Client: The target is a PTS EIIB type-2 domain-containing protein from Actinomycetes.

Target sequence: MKHVAVVCGAGVATSSVIRKRIEAHYDVRKIDVNVTQATVMDLLSPQFSADAIVTTVTIPTSIGIPQLSGMPLLLGTDSRVTFEALDQLLGFTSRREDPQA

Starting binder: SNYFESGTAVYPDDDGETVIMDLVRKSDDVFSARRTVGDDVEDMEIPAKFVYKDANGEVRFNQ

Co-folded model of the target and the binder:
């Protein structure tokens, strides 16, 4: 099961909006994704792990986990582009390679 | 200058529904926001770095 961490510097409501949208997106597609809410402090722990971070705050790239902006999911705009990028980070887009035409 | 205490953004979402985003600044770093789409209302906070006024004075968002 892939794991997405939602990170916002804002209150719980903001993270919950993003989490619910990610959960709903994958639930419709019948794909199991574990979506959790995390703080920036959680990311500093060496034991923290996730397959992707969706964030509205600046997070150092030294964390080593791929990141996407959560802003499109908050605004409700361009969310399709965001989910395409998230699929790529999680490895769900098995782009069908056409090995021979 | 582009500092502002409050404002409203109006824009279509991915489904073409009108979003009304009412913003009130909480700090240098954060706006409180109320997003309204029809009867649906959600409260959230938006980092101020994503919020600006364009040349026409309209409230807009960037990434």
């Amino acid at each position: 099961m892939k794991h997405v961490a939602v990170v916002c510097g804002a209150g719980v409501a903001t993270s919950s909006v993003i989490r619910k949208r990610i959960e709903a997106h994958y639930d419709v597609r019948k794909i199991d994704v574990n979506v959790t809410q995390a703080t920036v402090m959680d990311l500093l722990s060496p034991q923290f792990s996730a397959d992707a971070i969706v964030t509205t705050v600046t997070i150092p790239t030294s964390i080593g986990i791929p990141q996407l902006s959560g802003m499109p999911l908050l605004l409700g705009t361009d969310s399709r582009v965001t989910f395409e990028a998230l699929d790529q980070l999680l490895g769900f887009t098995s782009r069908r390679e056409d090995p021979q035409a | 200058s582009n500092y502002f205490e409050s404002g409203t953004a109006v824009y279509p979402d991915d489904d073409g529904e009108t979003v009304i985003m009412d913003l009130v600044r909480k700090s240098d770093d954060v706006f409180s926001a109320r997003r309204t789409v029809g009867d649906d209302v959600e409260d959230m906070e938006i980092p101020a770095k994503f919020v600006y006024k364009d040349a026409n004075g309209e409230v807009r968002f960037n990434q």

Consultant: All structures and binding outcomes here are computed predictions, not assay measurements.

Client: What does M44F do for the binder?

Consultant: The calculation favors it, and it becomes the reference, the design to beat. On the binder's fourth strand, Met44 rests against only the target's Leu74. Phenylalanine also reaches Ala13, Thr14 and Val17 on a target helix, so its broad ring probably covers this largely nonpolar patch better.

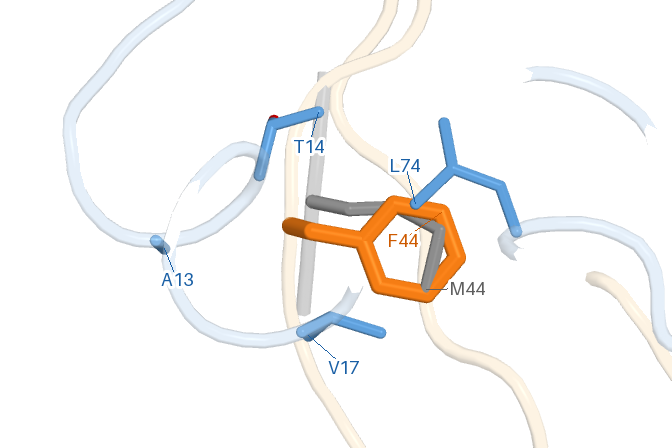
M44F beside target Ala13, Thr14, Val17 and Leu74, with the old side chain gray, the new one orange and target residues blue. Throughout, dashed lines are the polar contacts of just the one model drawn; the discussion ignores those that don't recur across predictions.

Client: And R35D, on the third strand?

Consultant: It is strongly disfavored. Binder Arg35 hydrogen-bonds to the target's Leu74 backbone, despite lying near the target's positive Arg21. Aspartate might seem a better charge match, but it makes no lasting contact, and binder Glu42 loses its salt bridge with Arg21.

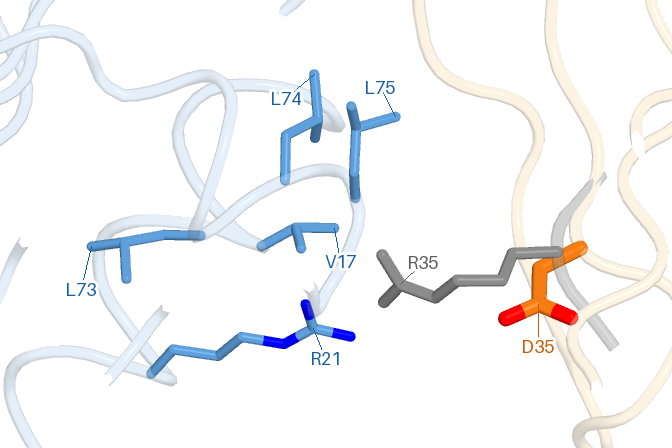
R35D near target Arg21 and Leu74.

Client: What about F61Y, on the sixth strand?

Consultant: The calculation disfavors it. Both rings lie against target Leu75, so the contacts leave this unexplained. The added hydroxyl may be poorly suited to nonpolar surroundings.

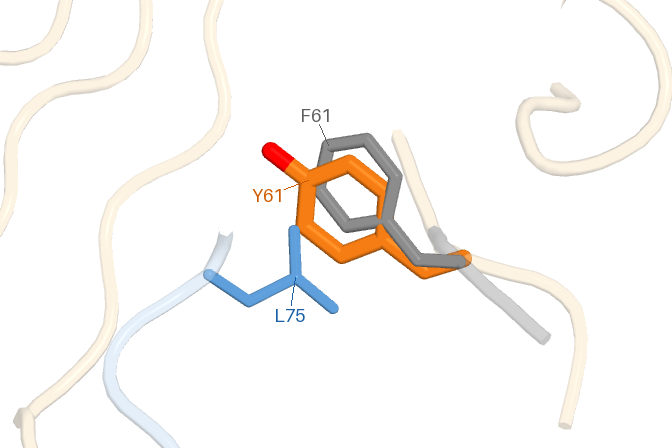
F61Y beside target Leu75.

Client: How does the loop change F50R fare?

Consultant: It is favored and joins the reference. Binder Phe50 leans on target Thr56 and Met71. Arginine keeps the Met71 contact and hydrogen-bonds to the Thr56 backbone, suggesting that this spot suits a long chain with a hydrogen-bond donor at its tip.

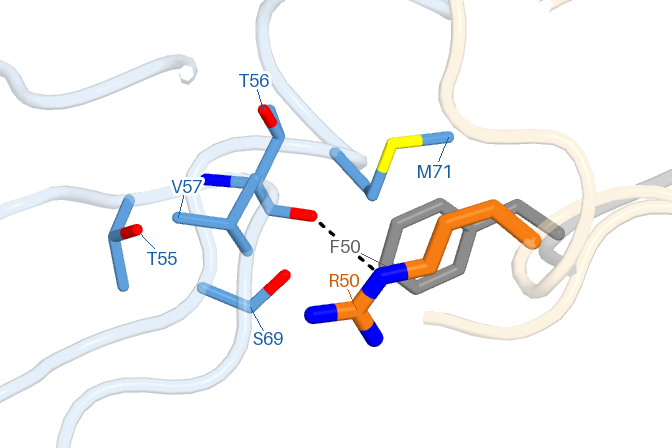
F50R near target Thr56 and Met71.

Client: What happens with D13Q/R50I?

Consultant: This candidate is heavily disfavored. Binder position 13, on the first strand, touches target Gly76 either way. Ile50 still meets target Met71, but its side chain cannot bond to Thr56. That loss is a plausible cause, though the two changes are not separated.

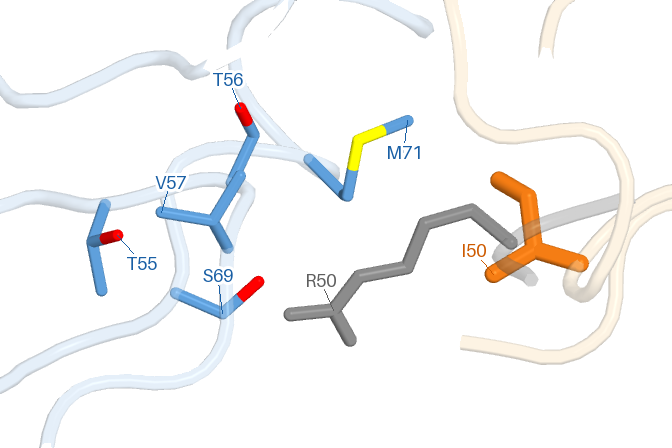
R50I near target Thr56 and Met71.

Client: And R50N/Q63F?

Consultant: The pair is disfavored. The binder's shorter Asn50 keeps target Met71 but lacks the Thr56 bond. At the binder's end, Gln63 touches target Leu75 and bonds through its own backbone to Ser69. Phenylalanine gives up that bond and spreads over target Met71, Pro72 and Leu75. The extra packing apparently fails to repay the lost bonds.

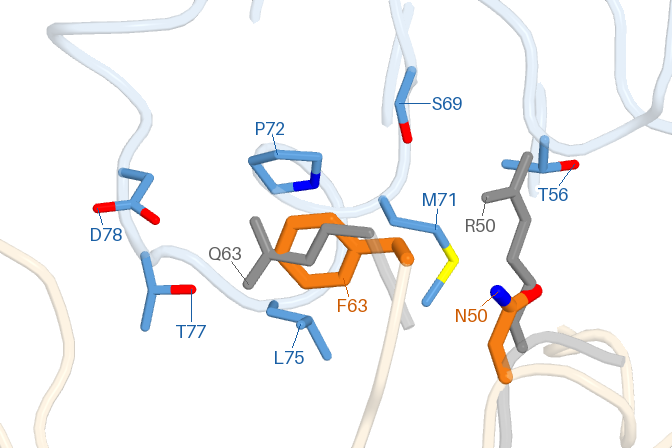
R50N/Q63F near target Thr56, Met71, Pro72 and Leu75.

Client: How about R35K/Q63R?

Consultant: The calculation favors it, and both changes enter the reference. Binder Lys35 preserves the bond to target Leu74. Arg63 stays against target Leu75 and trades the Ser69 bond for hydrogen bonds to Thr77's backbone and side chain, plus a salt bridge with Asp78. These could explain the gain, but neither change appears alone.

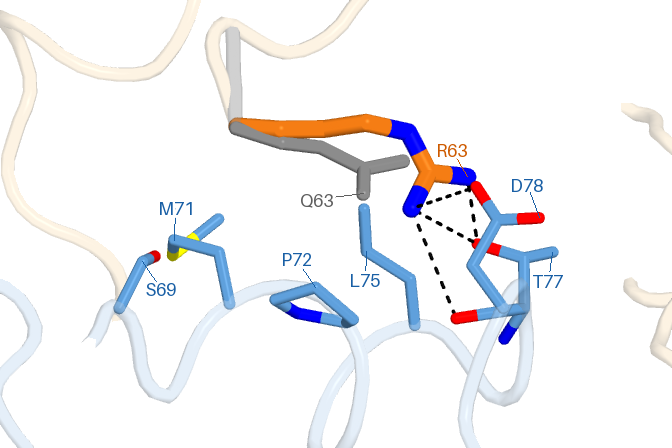
Q63R near target Leu75, Thr77 and Asp78.

Client: What does D14N do?

Consultant: It is disfavored. The binder's Asp14 sits in a loop against target residues Gly76 to Ser79. Asparagine keeps most contacts and removes a like-charge pairing with Asp78, yet loses the bond to Ser79's backbone. A carboxylate accepting bonds from backbone NH groups seems worth the nearby repulsion.

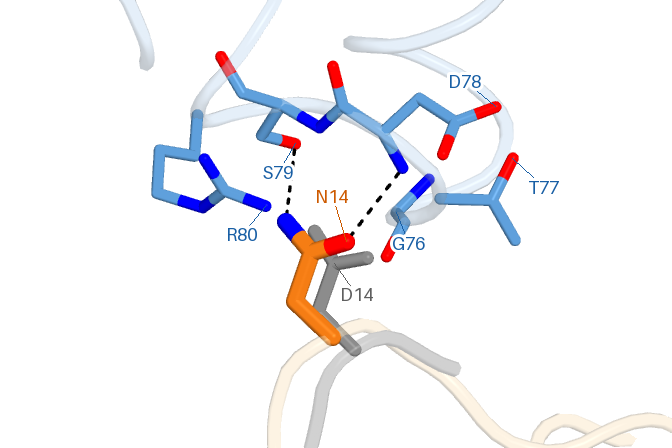
D14N beside target Gly76, Asp78 and Ser79.

Client: And K35G?

Consultant: The calculation disfavors this candidate. With no side chain, binder Gly35 loses the bond to the target's Leu74 backbone and has no stable contact. As with aspartate here, the lack of a long donor probably outweighs any relief from target Arg21's charge.

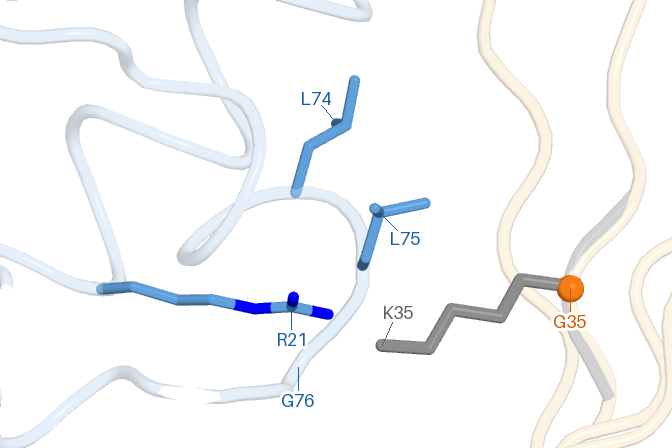
K35G near target Arg21 and Leu74.

Client: Where does F44V come out?

Consultant: Disfavored. In the current reference, binder Phe44 touches target Thr14 and Leu74, and so does valine. The smaller side chain may fill the space less fully, and binder Ile46 also loses contact with target Met71.

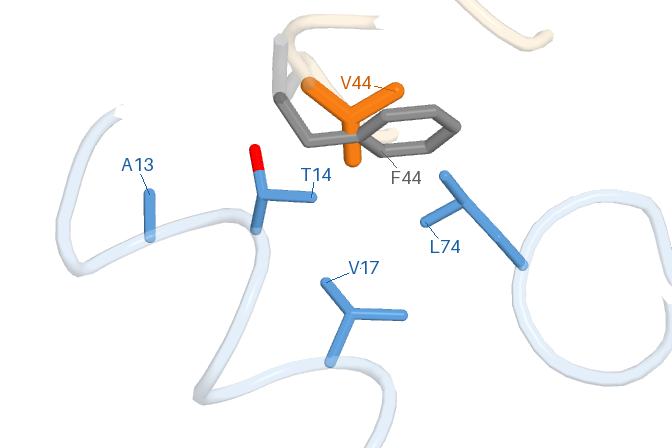
F44V beside target Thr14 and Leu74.

Client: What of F61L/R63N?

Consultant: Together they are disfavored. Binder Leu61 still meets target Leu75. Asn63 touches target Pro72 and hydrogen-bonds to Asp78, but lacks arginine's salt bridge, Thr77 bonds and Leu75 contact. Binder Arg50 also loses its bond to target Thr56, so several losses may contribute.

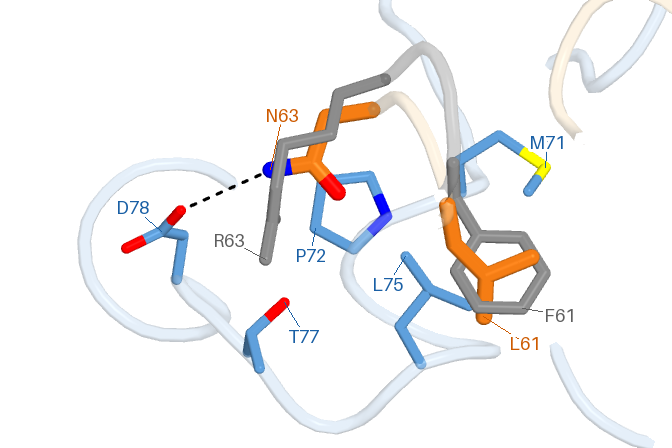
F61L/R63N near target Pro72, Leu75, Thr77 and Asp78.

Client: And F44N/R63S?

Consultant: The calculation strongly disfavors it. The binder's polar Asn44 retains target Leu74 but loses Thr14. Ser63 merely grazes target Ser69 and Met71, leaving Leu75, Thr77 and Asp78 behind. Thinning two parts of the interface at once probably accounts for the large drop.

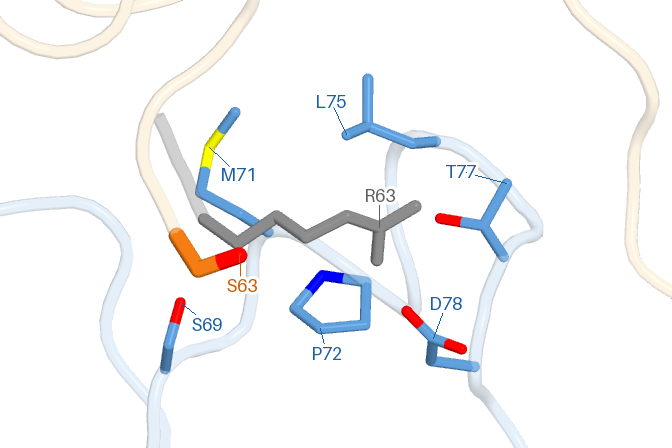
R63S near target Ser69, Met71, Thr77 and Asp78.

Client: How does E45Q/P47N, on the fourth strand, compare?

Consultant: It is disfavored by a wide margin. In the reference, binder Glu45 bonds through its backbone to target Thr14, and Pro47 rests on target Thr56. The candidate cannot be placed reliably on the target, so its contacts are unknown. Proline's rigidity might help shape this strand, but that is conjecture.

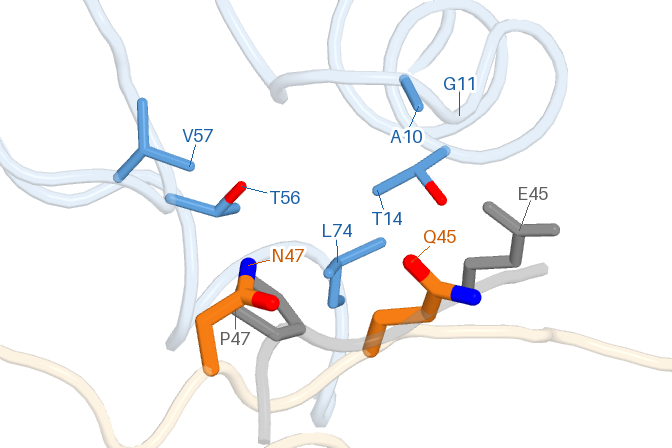
E45Q/P47N laid onto the reference's pose, near target Thr14 and Thr56.

Client: What about D14L/N62M?

Consultant: That pair is strongly disfavored. Binder Leu14 keeps the backbone-to-backbone bond with target Gly76 and touches Asp78 and Arg80, but cannot reproduce aspartate's bonds to Asp78 and Ser79. Binder loop residue 62 only brushes target Met71 in either form, which makes position 14 the likelier cause without proving it.

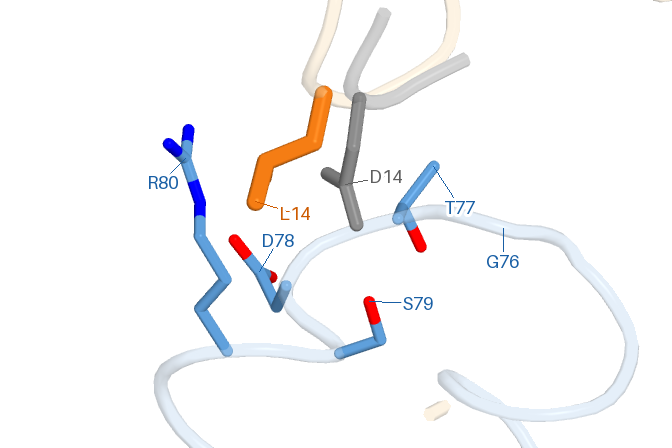
D14L beside target Gly76, Asp78, Ser79 and Arg80.

Client: And Y11V/R63H?

Consultant: The calculation disfavors it heavily. On the binder's first strand, Tyr11 lies against target Leu75 and Thr77 and bonds to Leu75's backbone, whereas valine hardly reaches Thr77. His63 exchanges arginine's contacts for a backbone bond to target Ser69 and packing against Met71 and Pro72. Both changes withdraw from the same stretch of target, and either could be costly.

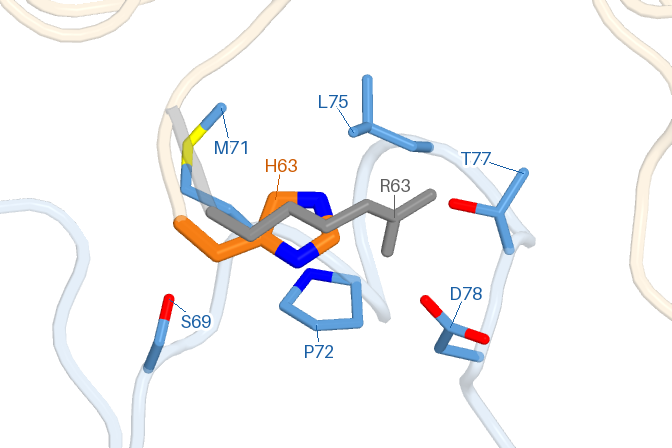
R63H near target Ser69, Met71, Pro72 and Asp78.

Client: What comes of F44I/R63N?

Consultant: It is disfavored. Binder Ile44 holds target Leu74 but not Thr14, and Asn63 contacts only target Pro72, with the Thr77 bonds and Asp78 salt bridge gone. Shorter reach at both positions is a reasonable explanation, though their shares are unknown.

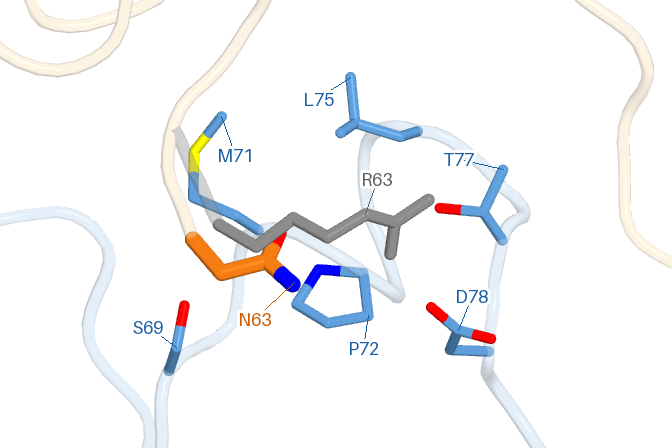
R63N near target Pro72, Thr77 and Asp78.

Client: And F61I?

Consultant: This change is disfavored. Isoleucine meets target Leu75 just as phenylalanine does, so the contacts give no reason. Taken with the tyrosine result, it suggests a preference for a flat, wholly nonpolar ring.

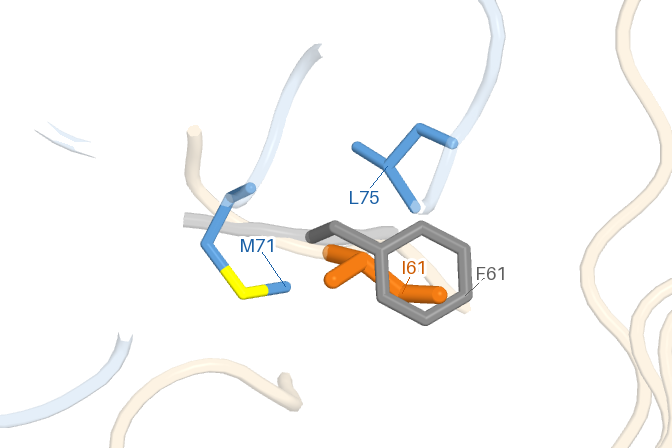
F61I beside target Met71 and Leu75.

Client: Which design is best overall?

Consultant: The one carrying R35K/M44F/F50R/Q63R. The calculation strongly favors it over the starting binder, and its interface is predicted with confidence.

Final binder: SNYFESGTAVYPDDDGETVIMDLVRKSDDVFSARKTVGDDVEDFEIPAKRVYKDANGEVRFNR

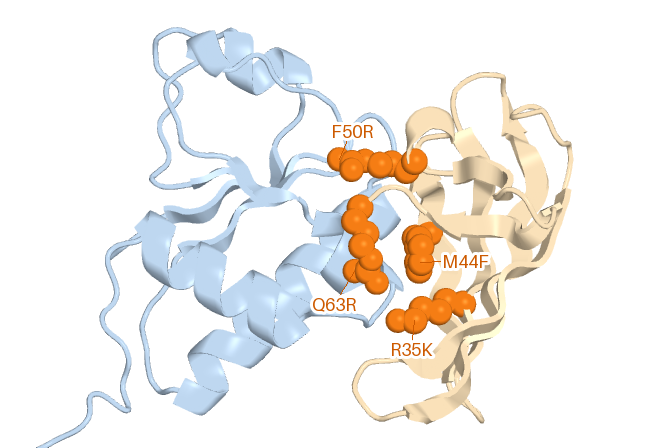
The final complex, with the target pale blue, the binder pale orange and the R35K/M44F/F50R/Q63R side chains as orange spheres.

Client: So what does this target want from a binder?

Consultant: The predictions favor aromatic packing combined with hydrogen bonds to the target's backbone, chiefly from Leu74 to Ser79. For packing, they prefer binder Phe44 against target Thr14 and Leu74, and binder Phe61 against target Leu75. Binder Tyr11 both touches and bonds to that same leucine.

They also favor long, positive donors on the binder: Lys35 for the target's Leu74 backbone, Arg50 for its Thr56 backbone, and Arg63 for its Thr77 and Asp78. Binder Asp14 supplies acceptors for target Asp78 and Ser79. Along the binder's fourth strand, Glu42 pairs with target Arg21, while Glu45, Ile46 and Pro47 meet target Thr14, Met71 and Thr56 respectively, though their individual worth is untested.

The predictions argue against shortening the long donors, replacing either phenylalanine with something smaller or more polar, and changing Glu45 and Pro47 together. They also warn against removing a charge merely because a like charge is nearby: at binder positions 14 and 35, the hydrogen bonds appear to matter more.